Interviewer: What is the target, and where does the binder sit on it?

Designer: The target is SecB, a protein-export chaperone from Xanthomonas axonopodis pv. citri. The binder is a nanobody, modelled against a site made of a strand, a neighbouring loop and a helix. Nothing here is measured: the structures and all effects on binding are computed predictions.

Interviewer: The target sequence is: MSDEILNGAAAPADAAAGPAFTIEKIYVKDVSFESPNAPAVFNDANQPELQLNLNQKVQRLNDNAFEVVLAVTLTCTAGGKTAYVAEVQQAGVFGLVGLDPQAIDVLLGTQCPNILFPYVRTLVSDLIQAGGFPPFYLQPINFEALYAETLRQRQNEGTSLADSEPAGNA

The starting nanobody is: ELQLVESGGGLVQAGGSLTVSCAASGDVKRIVLMGWSRQAPGKERELVAEIYKDGTINYADTVKGRFTISRDNAKNTLYLQMNSLKPEDTAMYYCAAIARYDDDFNLHWGQGTQVTVSG

In silico complex, binder last:
């Protein structure tokens, strides 16, 4: 039955042409895994240490579309030696129509990485398990909070010289 | 590089209290948030508490009202005061920090400190 779809299509043309945020495509742009000290590393009793690098790249494709790439590198070391390195570059093309520049910036910095992150979590865990290591799942990241910190950094870089003194923190 | 070193873990009786600490060194001025996660045997790692540069704090529902996160910015040390401890709080507790390098965010975890609650 398609009457629910037709009910949406019955809306006025200007309402159908209003602001929109759409997912046009989700895809992996790059993936890698290495374990340079296997197989000896599987007998290492040292406690693993994890480090994650997260980067977001945004490329405007046209007036209405952006590619967002969420790049994650997870590095595990044990006893000062690399156990593994897993890298995922998860991408999406997002349509952003009828939105002002501030709304676009917010969506690109929050909604888009929130949409991409579960794909990254799964692929990272799959890579680790394929490498012969126990599964590890990335915990949720508060992209809204990271975006807020990015905005504060932009404001501080353009703020008064009175704020140029070092913070009391080391 | 940013380095995180946890301490203060140990054995404690149910109903007791314990404070764990995390000393940060290196690129500490780049830190935008710090927090604690924990992993019990056979369970997934879960967020416990986090504190942002602006002082905003979030707690997991399972610890709200019992645990207090704080940071001494002069010493670059993060604390987790754990009160009314339960056996289910037994876990390896990991300090975590996110540091910003231009367009990159680096999340680093320490090696962890074991908290065991006997009951």
């Amino acid at each position: 039955m398609s009457d629910e779809i037709l009910n949406g299509a019955a809306a006025p043309a200007d309402a159908a042409a209003g602001p929109a945020f759409t997912i046009e495509k989700i895809y992996v742009k790059d993936v890698s895994f290495e374990s340079p000290n296997a197989p000896a590393v599987f007998n290492d009793a040292n406690q693993p240490e994890l480090q994650l690098n997260l980067n977001q790249k945004v490329q405007r494709l046209n007036d209405n579309a952006f590619e967002v790439v969420l790049a994650v590198t997870l590095t595990c070391t044990a006893g000062g030696k690399t156990a593994y390195v897993a890298e995922v570059q998860q991408a999406g093309v997002f349509g952003l129509v009828g939105l002002d520049p501030q709304a676009i910036d917010v969506l690109l910095g929050t909604q888009c990485p929130n949409i991409l992150f579960p794909y990254v979590r799964t692929l990272v865990s799959d890579l680790i398990q394929a490498g012969g290591f126990p599964p590890f799942y990335l915990q949720p990241i508060n992209f809204e909070a990271l975006y807020a910190e990015t905005l504060r950094q932009r404001q501080n870089e353009g703020t008064s010289l009175a704020d140029s003194e070092p913070a009391g923190n080391a | 590089e940013l380095q995180l070193v946890e301490s203060g873990g140990g054995l404690v009786q149910a109903g007791g209290s314990l404070t764990v600490s995390c000393a940060a060194s290196g690129d500490v001025k780049r830190i935008v948030l710090m927090g604690w996660s924990r992993q019990a045997p056979g369970k997934e790692r879960e967020l416990v508490a986090e504190i942002y540069k602006d002082g905003t704090i979030n707690y997991a529902d399972t610890v709200k009202g019992r645990f207090t996160i704080s940071r001494d910015n002069a010493k670059n040390t993060l604390y987790l005061q754990m009160n009314s401890l339960k056996p289910e709080d037994t876990a390896m507790y990991y300090c975590a920090a996110i540091a910003r390098y231009d367009d990159d965010f680096n999340l680093h975890w320490g090696q962890g400190t074991q908290v065991t609650v006997s009951g």

Numbering runs sequentially along each chain, with no antibody scheme. How do the two meet?

Designer: The binder's CDR3 lies along the target strand, with F105 and L107 making backbone hydrogen bonds to target L54 and L52 and resting against those same leucines. Binder W109 covers target L50, L52 and F136. Binder V32, Y52, I98 and R100 meet the helix, while framework residues 44 to 47 reach target Y137 and Q139 in the loop.

Interviewer: The first round is K29S, in CDR1. What happens?

Designer: The ranking is essentially unchanged. Neither lysine nor serine holds a steady contact with the target, so the long, charged side chain appears to contribute little. The starting nanobody remains the best design so far.

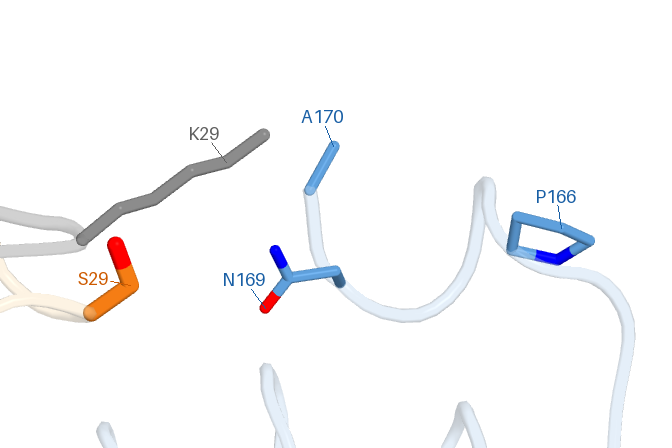
K29S near target P166, N169 and A170, with the old side chain gray, the new one orange and target residues blue. Here and below, any dashes link polar atoms that lie close in one sampled model; a bond that most other predictions lack is treated as absent in the text.

Interviewer: What about K29N + D103F, in CDR1 and CDR3?

Designer: That is a poorer predicted binder, and it is dropped. Binder D103 has a backbone hydrogen bond to target N55, but the variant cannot be placed reliably, so its contacts are unknown. An aromatic ring may suit this polar spot badly, though the effects of the two changes cannot be separated.

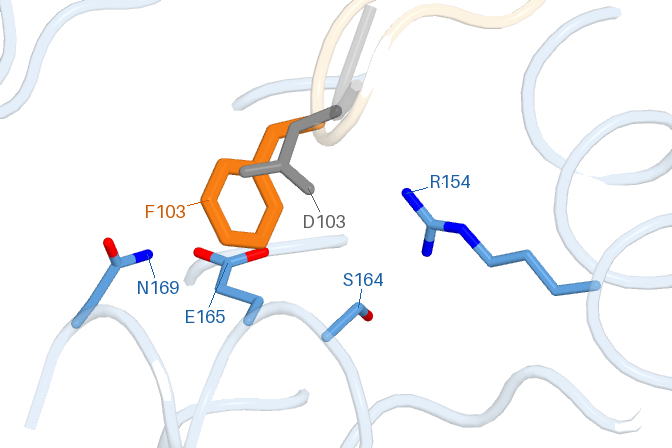
D103F with target R154, S164, E165 and N169, the old binder laid onto the new pose.

Interviewer: And D103G alone?

Designer: It ranks worse, so aspartate stays. The hydrogen bond to target N55 gives way to a backbone pairing with Q56, and the binder shifts. It gains packing on target L146 and L50 but loses hydrogen bonds to Q139 and N142. Glycine's flexibility may let CDR3 settle in a less favorable position.

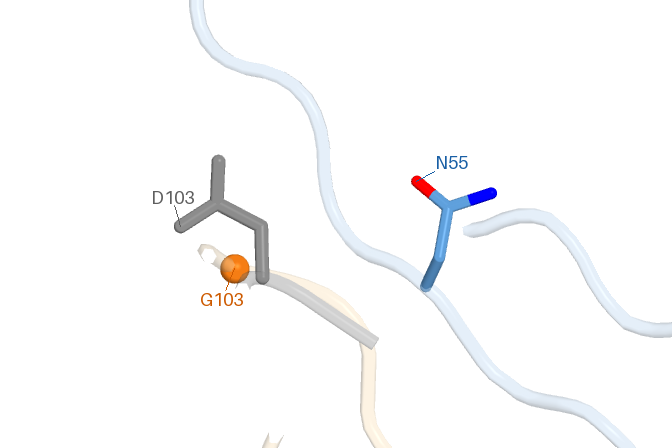
D103G beside target N55.

Interviewer: How does D54E + F105K fare, in CDR2 and CDR3?

Designer: It ranks far worse and is discarded. Binder D54 has no steady contact to lose, whereas F105 lies against target L54 and L146. The variant has no dependable placement. Putting a charge between two leucines is the likelier cause, but that is an inference from a paired change.

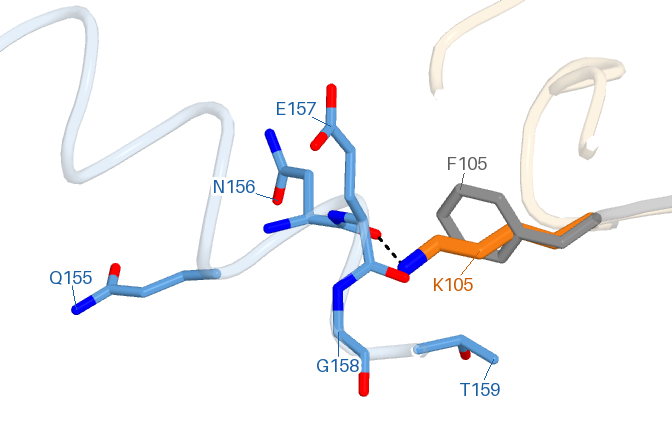
F105K with target Q155 through T159, the old binder superimposed on the new pose.

Interviewer: Back in CDR1, what does L33Y do?

Designer: It gives a better predicted binder, which becomes the best design so far. Leucine only grazes target L146, and tyrosine only brushes target Q139, while binder R45 and L47 lose their backbone hydrogen bonds to Q139. These contacts do not explain the gain.

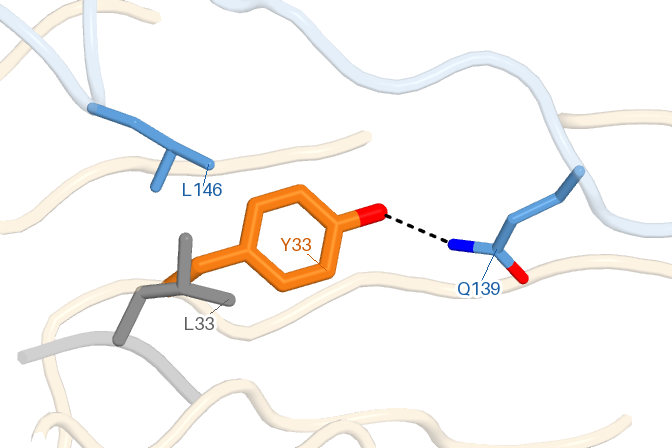
L33Y with target Q139 and L146.

Interviewer: And Y33M, at the same position?

Designer: Methionine ranks better still and is carried forward. The faint contact with target Q139 disappears, and nothing steady replaces it. A flexible, nonpolar side chain might help the binder's own loops settle, but the interface offers no direct explanation.

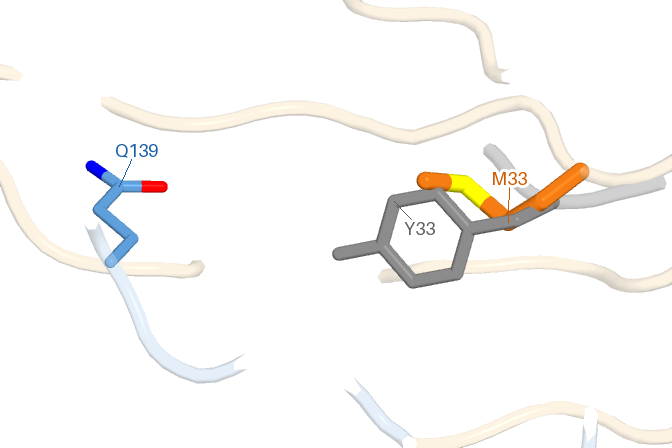
Y33M near target Q139.

Interviewer: The next round is I98W, in CDR3. How does it compare?

Designer: It comes out about level, so isoleucine stays. Isoleucine touches target L146, while tryptophan spreads across L52, L54, I141 and L146. This hydrophobic patch seems able to accommodate the large ring, yet the wider contact brings no clear predicted benefit.

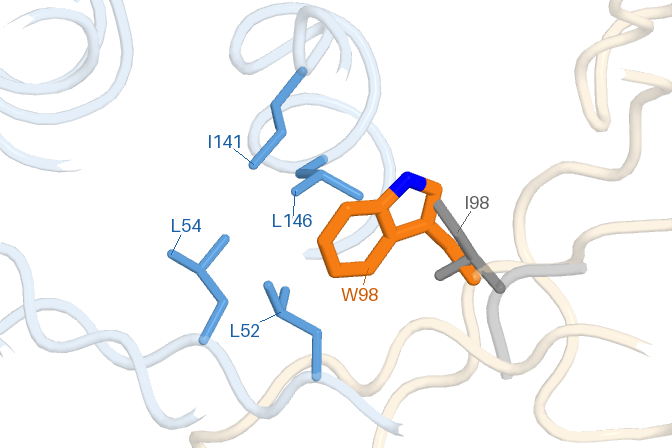
I98W with target L52, L54, I141 and L146.

Interviewer: What comes of F105V?

Designer: The result is a poorer predicted binder, and it is set aside. Valine keeps the backbone pairing with target L54 and still touches L54 and L146. Being much smaller than phenylalanine, it probably fills the space between them less completely. Having the same neighbours need not mean fitting them equally well.

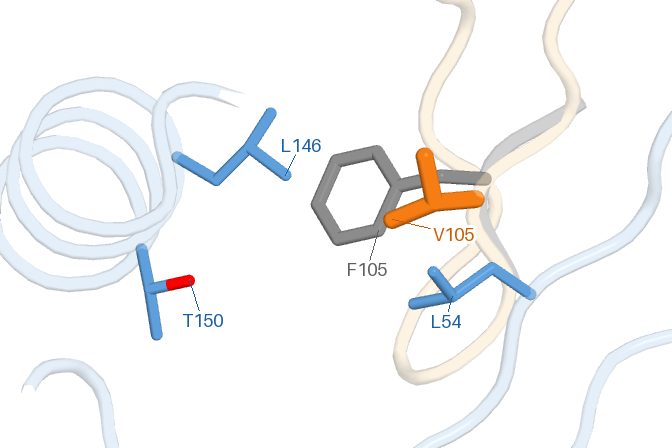
F105V with target L54, L146 and T150.

Interviewer: How about K53W, in CDR2?

Designer: That ranks worse, and lysine is retained. Lysine rests on target E149, close to the like charge of R152. Tryptophan removes that repulsion, touches both residues and hydrogen bonds to E149, which looks attractive locally. However, binder F105 loses its packing against target L54, and that cost may outweigh the gain.

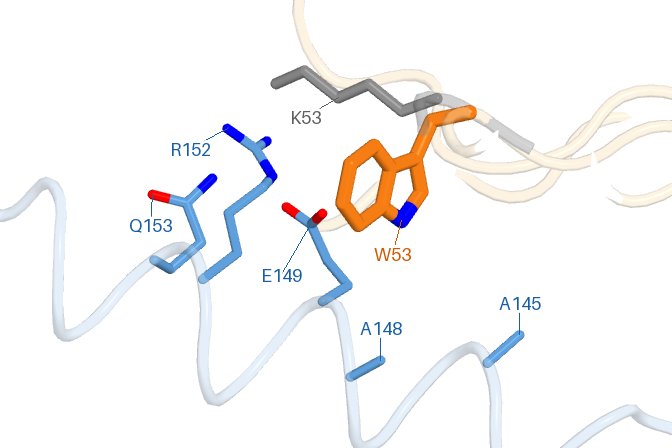
K53W with target A145, A148, E149, R152 and Q153.

Interviewer: What is the outcome for H108I, at the end of CDR3?

Designer: It is probably a poorer predicted binder, and it is not kept. Both side chains lie against target Q51, although isoleucine has no polar group to offer. Elsewhere, new salt bridges appear, but binder F105 and W109 lose their packing on target L54 and L50. A looser fit along the strand could be responsible.

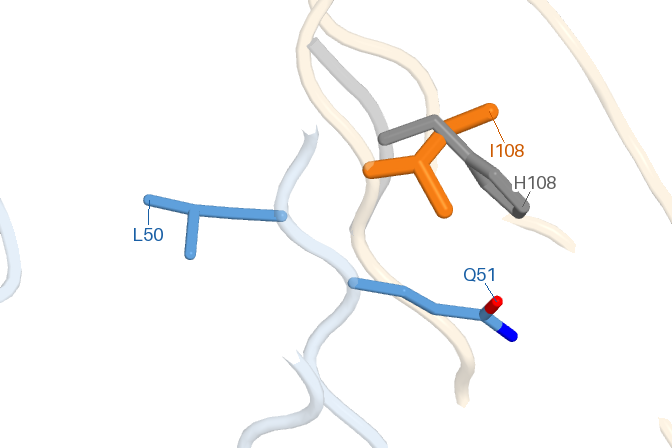
H108I beside target L50 and Q51.

Interviewer: Staying in CDR3, what about D104L?

Designer: The ranking hardly moves, so the best design so far stands. Aspartate touches target N53 and N55 and hydrogen bonds to N55, while leucine keeps only the N53 contact. Binder K29 also picks up contacts near the target's C terminus. Either the hydrogen bond matters little or those gains offset its loss.

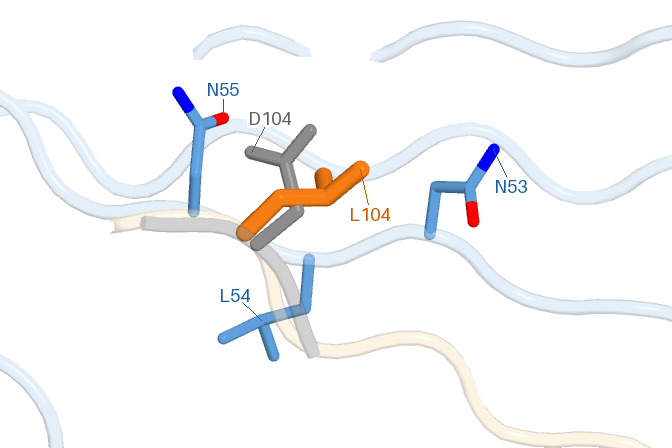
D104L with target N53, L54 and N55.

Interviewer: And N106Q, two positions along?

Designer: It ranks about the same and is not adopted. Asparagine hydrogen bonds to target N53, and the longer glutamine reaches Q51 instead. Swapping one amide partner for another looks like an even trade.

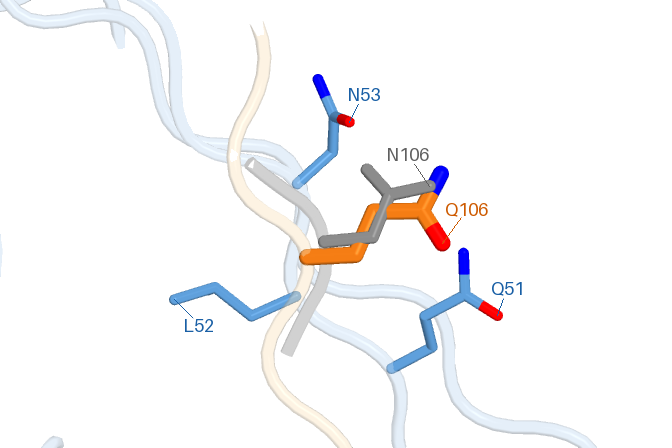
N106Q with target Q51, L52 and N53.

Interviewer: This round pairs F105W + L107F, both in CDR3. Where does it land?

Designer: The pair makes a better predicted binder, now the best design so far. Both positions keep their backbone bonds to the target strand. Binder W105 retains target L54 and L146 and adds E149, while F107 retains target L52 and adds I141. In the framework, S37 gains a hydrogen bond to target Q139 and E44 a salt bridge to target R121, though packing on target F136, N142 and Q153 is lost. The larger rings plausibly fill the hydrophobic patch more fully, but neither change can take the credit alone.

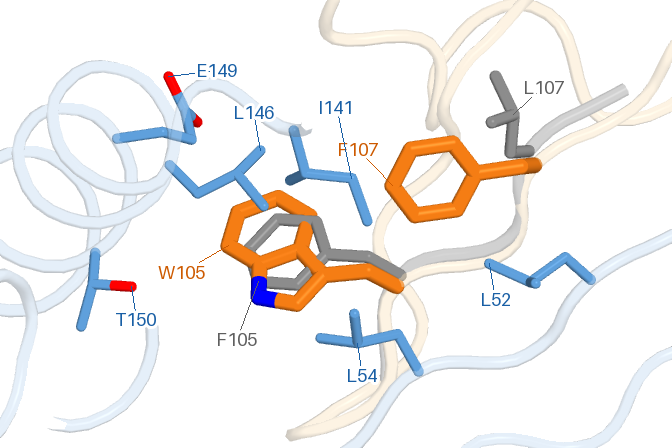
F105W + L107F with target L52, L54, I141, L146, E149 and T150.

Interviewer: What does I98W do in this background?

Designer: Here it ranks far worse, and isoleucine stays. Tryptophan extends the contact from target L146 to L54 and I141, but the binder loses the S37 hydrogen bond and E44's contacts with target R121 and Y137. The same change is neutral alongside F105 and L107, which suggests crowding: with W105 and F107 on that patch, another large ring may push the framework out of position.

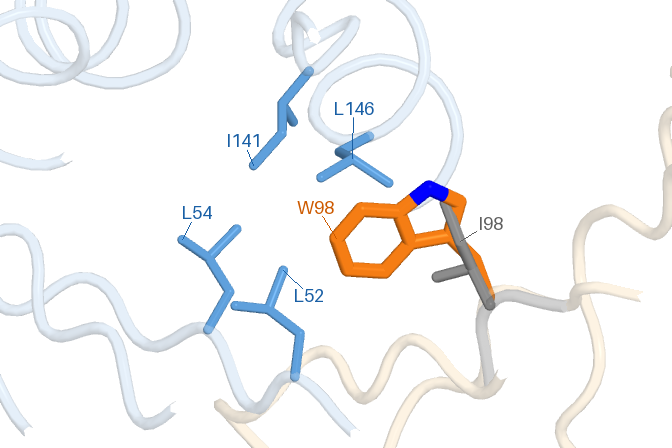
I98W in the binder carrying W105 and F107, with target L52, L54, I141 and L146.

Interviewer: Which design is best overall?

Designer: The one carrying L33M + F105W + L107F. It ranks far better than the start, and its interface is predicted with moderate confidence. Its sequence is: ELQLVESGGGLVQAGGSLTVSCAASGDVKRIVMMGWSRQAPGKERELVAEIYKDGTINYADTVKGRFTISRDNAKNTLYLQMNSLKPEDTAMYYCAAIARYDDDWNFHWGQGTQVTVSG

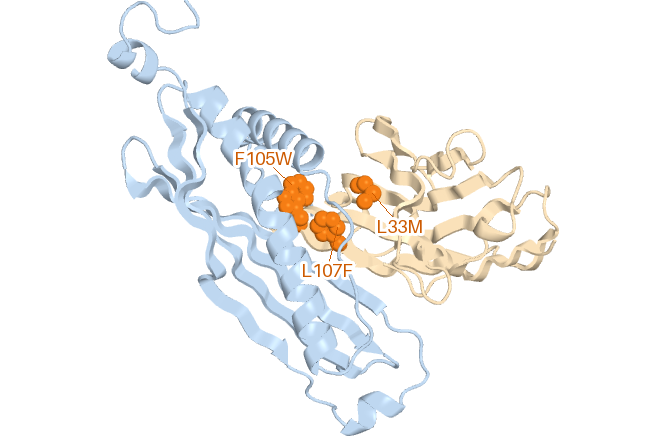
The whole final complex, with the target pale blue, the binder pale orange and the side chains of M33, W105 and F107 as orange spheres.

Interviewer: So what does this target want from a binder?

Designer: The predictions favor a CDR3 that pairs its backbone with target L52 and L54 and covers the hydrophobic patch they form with I141 and L146. Large aromatics at binder positions 105 and 107 do this best as a pair, supported by a modest isoleucine at 98 and by W109 against target L50 to L52. Methionine is preferred at binder position 33, for reasons the contacts leave open.

Along the strand's polar residues, the predictions favor keeping binder D103 and probably H108, while 104 tolerates leucine and 106 glutamine. They argue against a small side chain at binder position 105, and probably a charged one, as well as glycine at 103, tryptophan at 53, and tryptophan at 98 once 105 and 107 have been enlarged.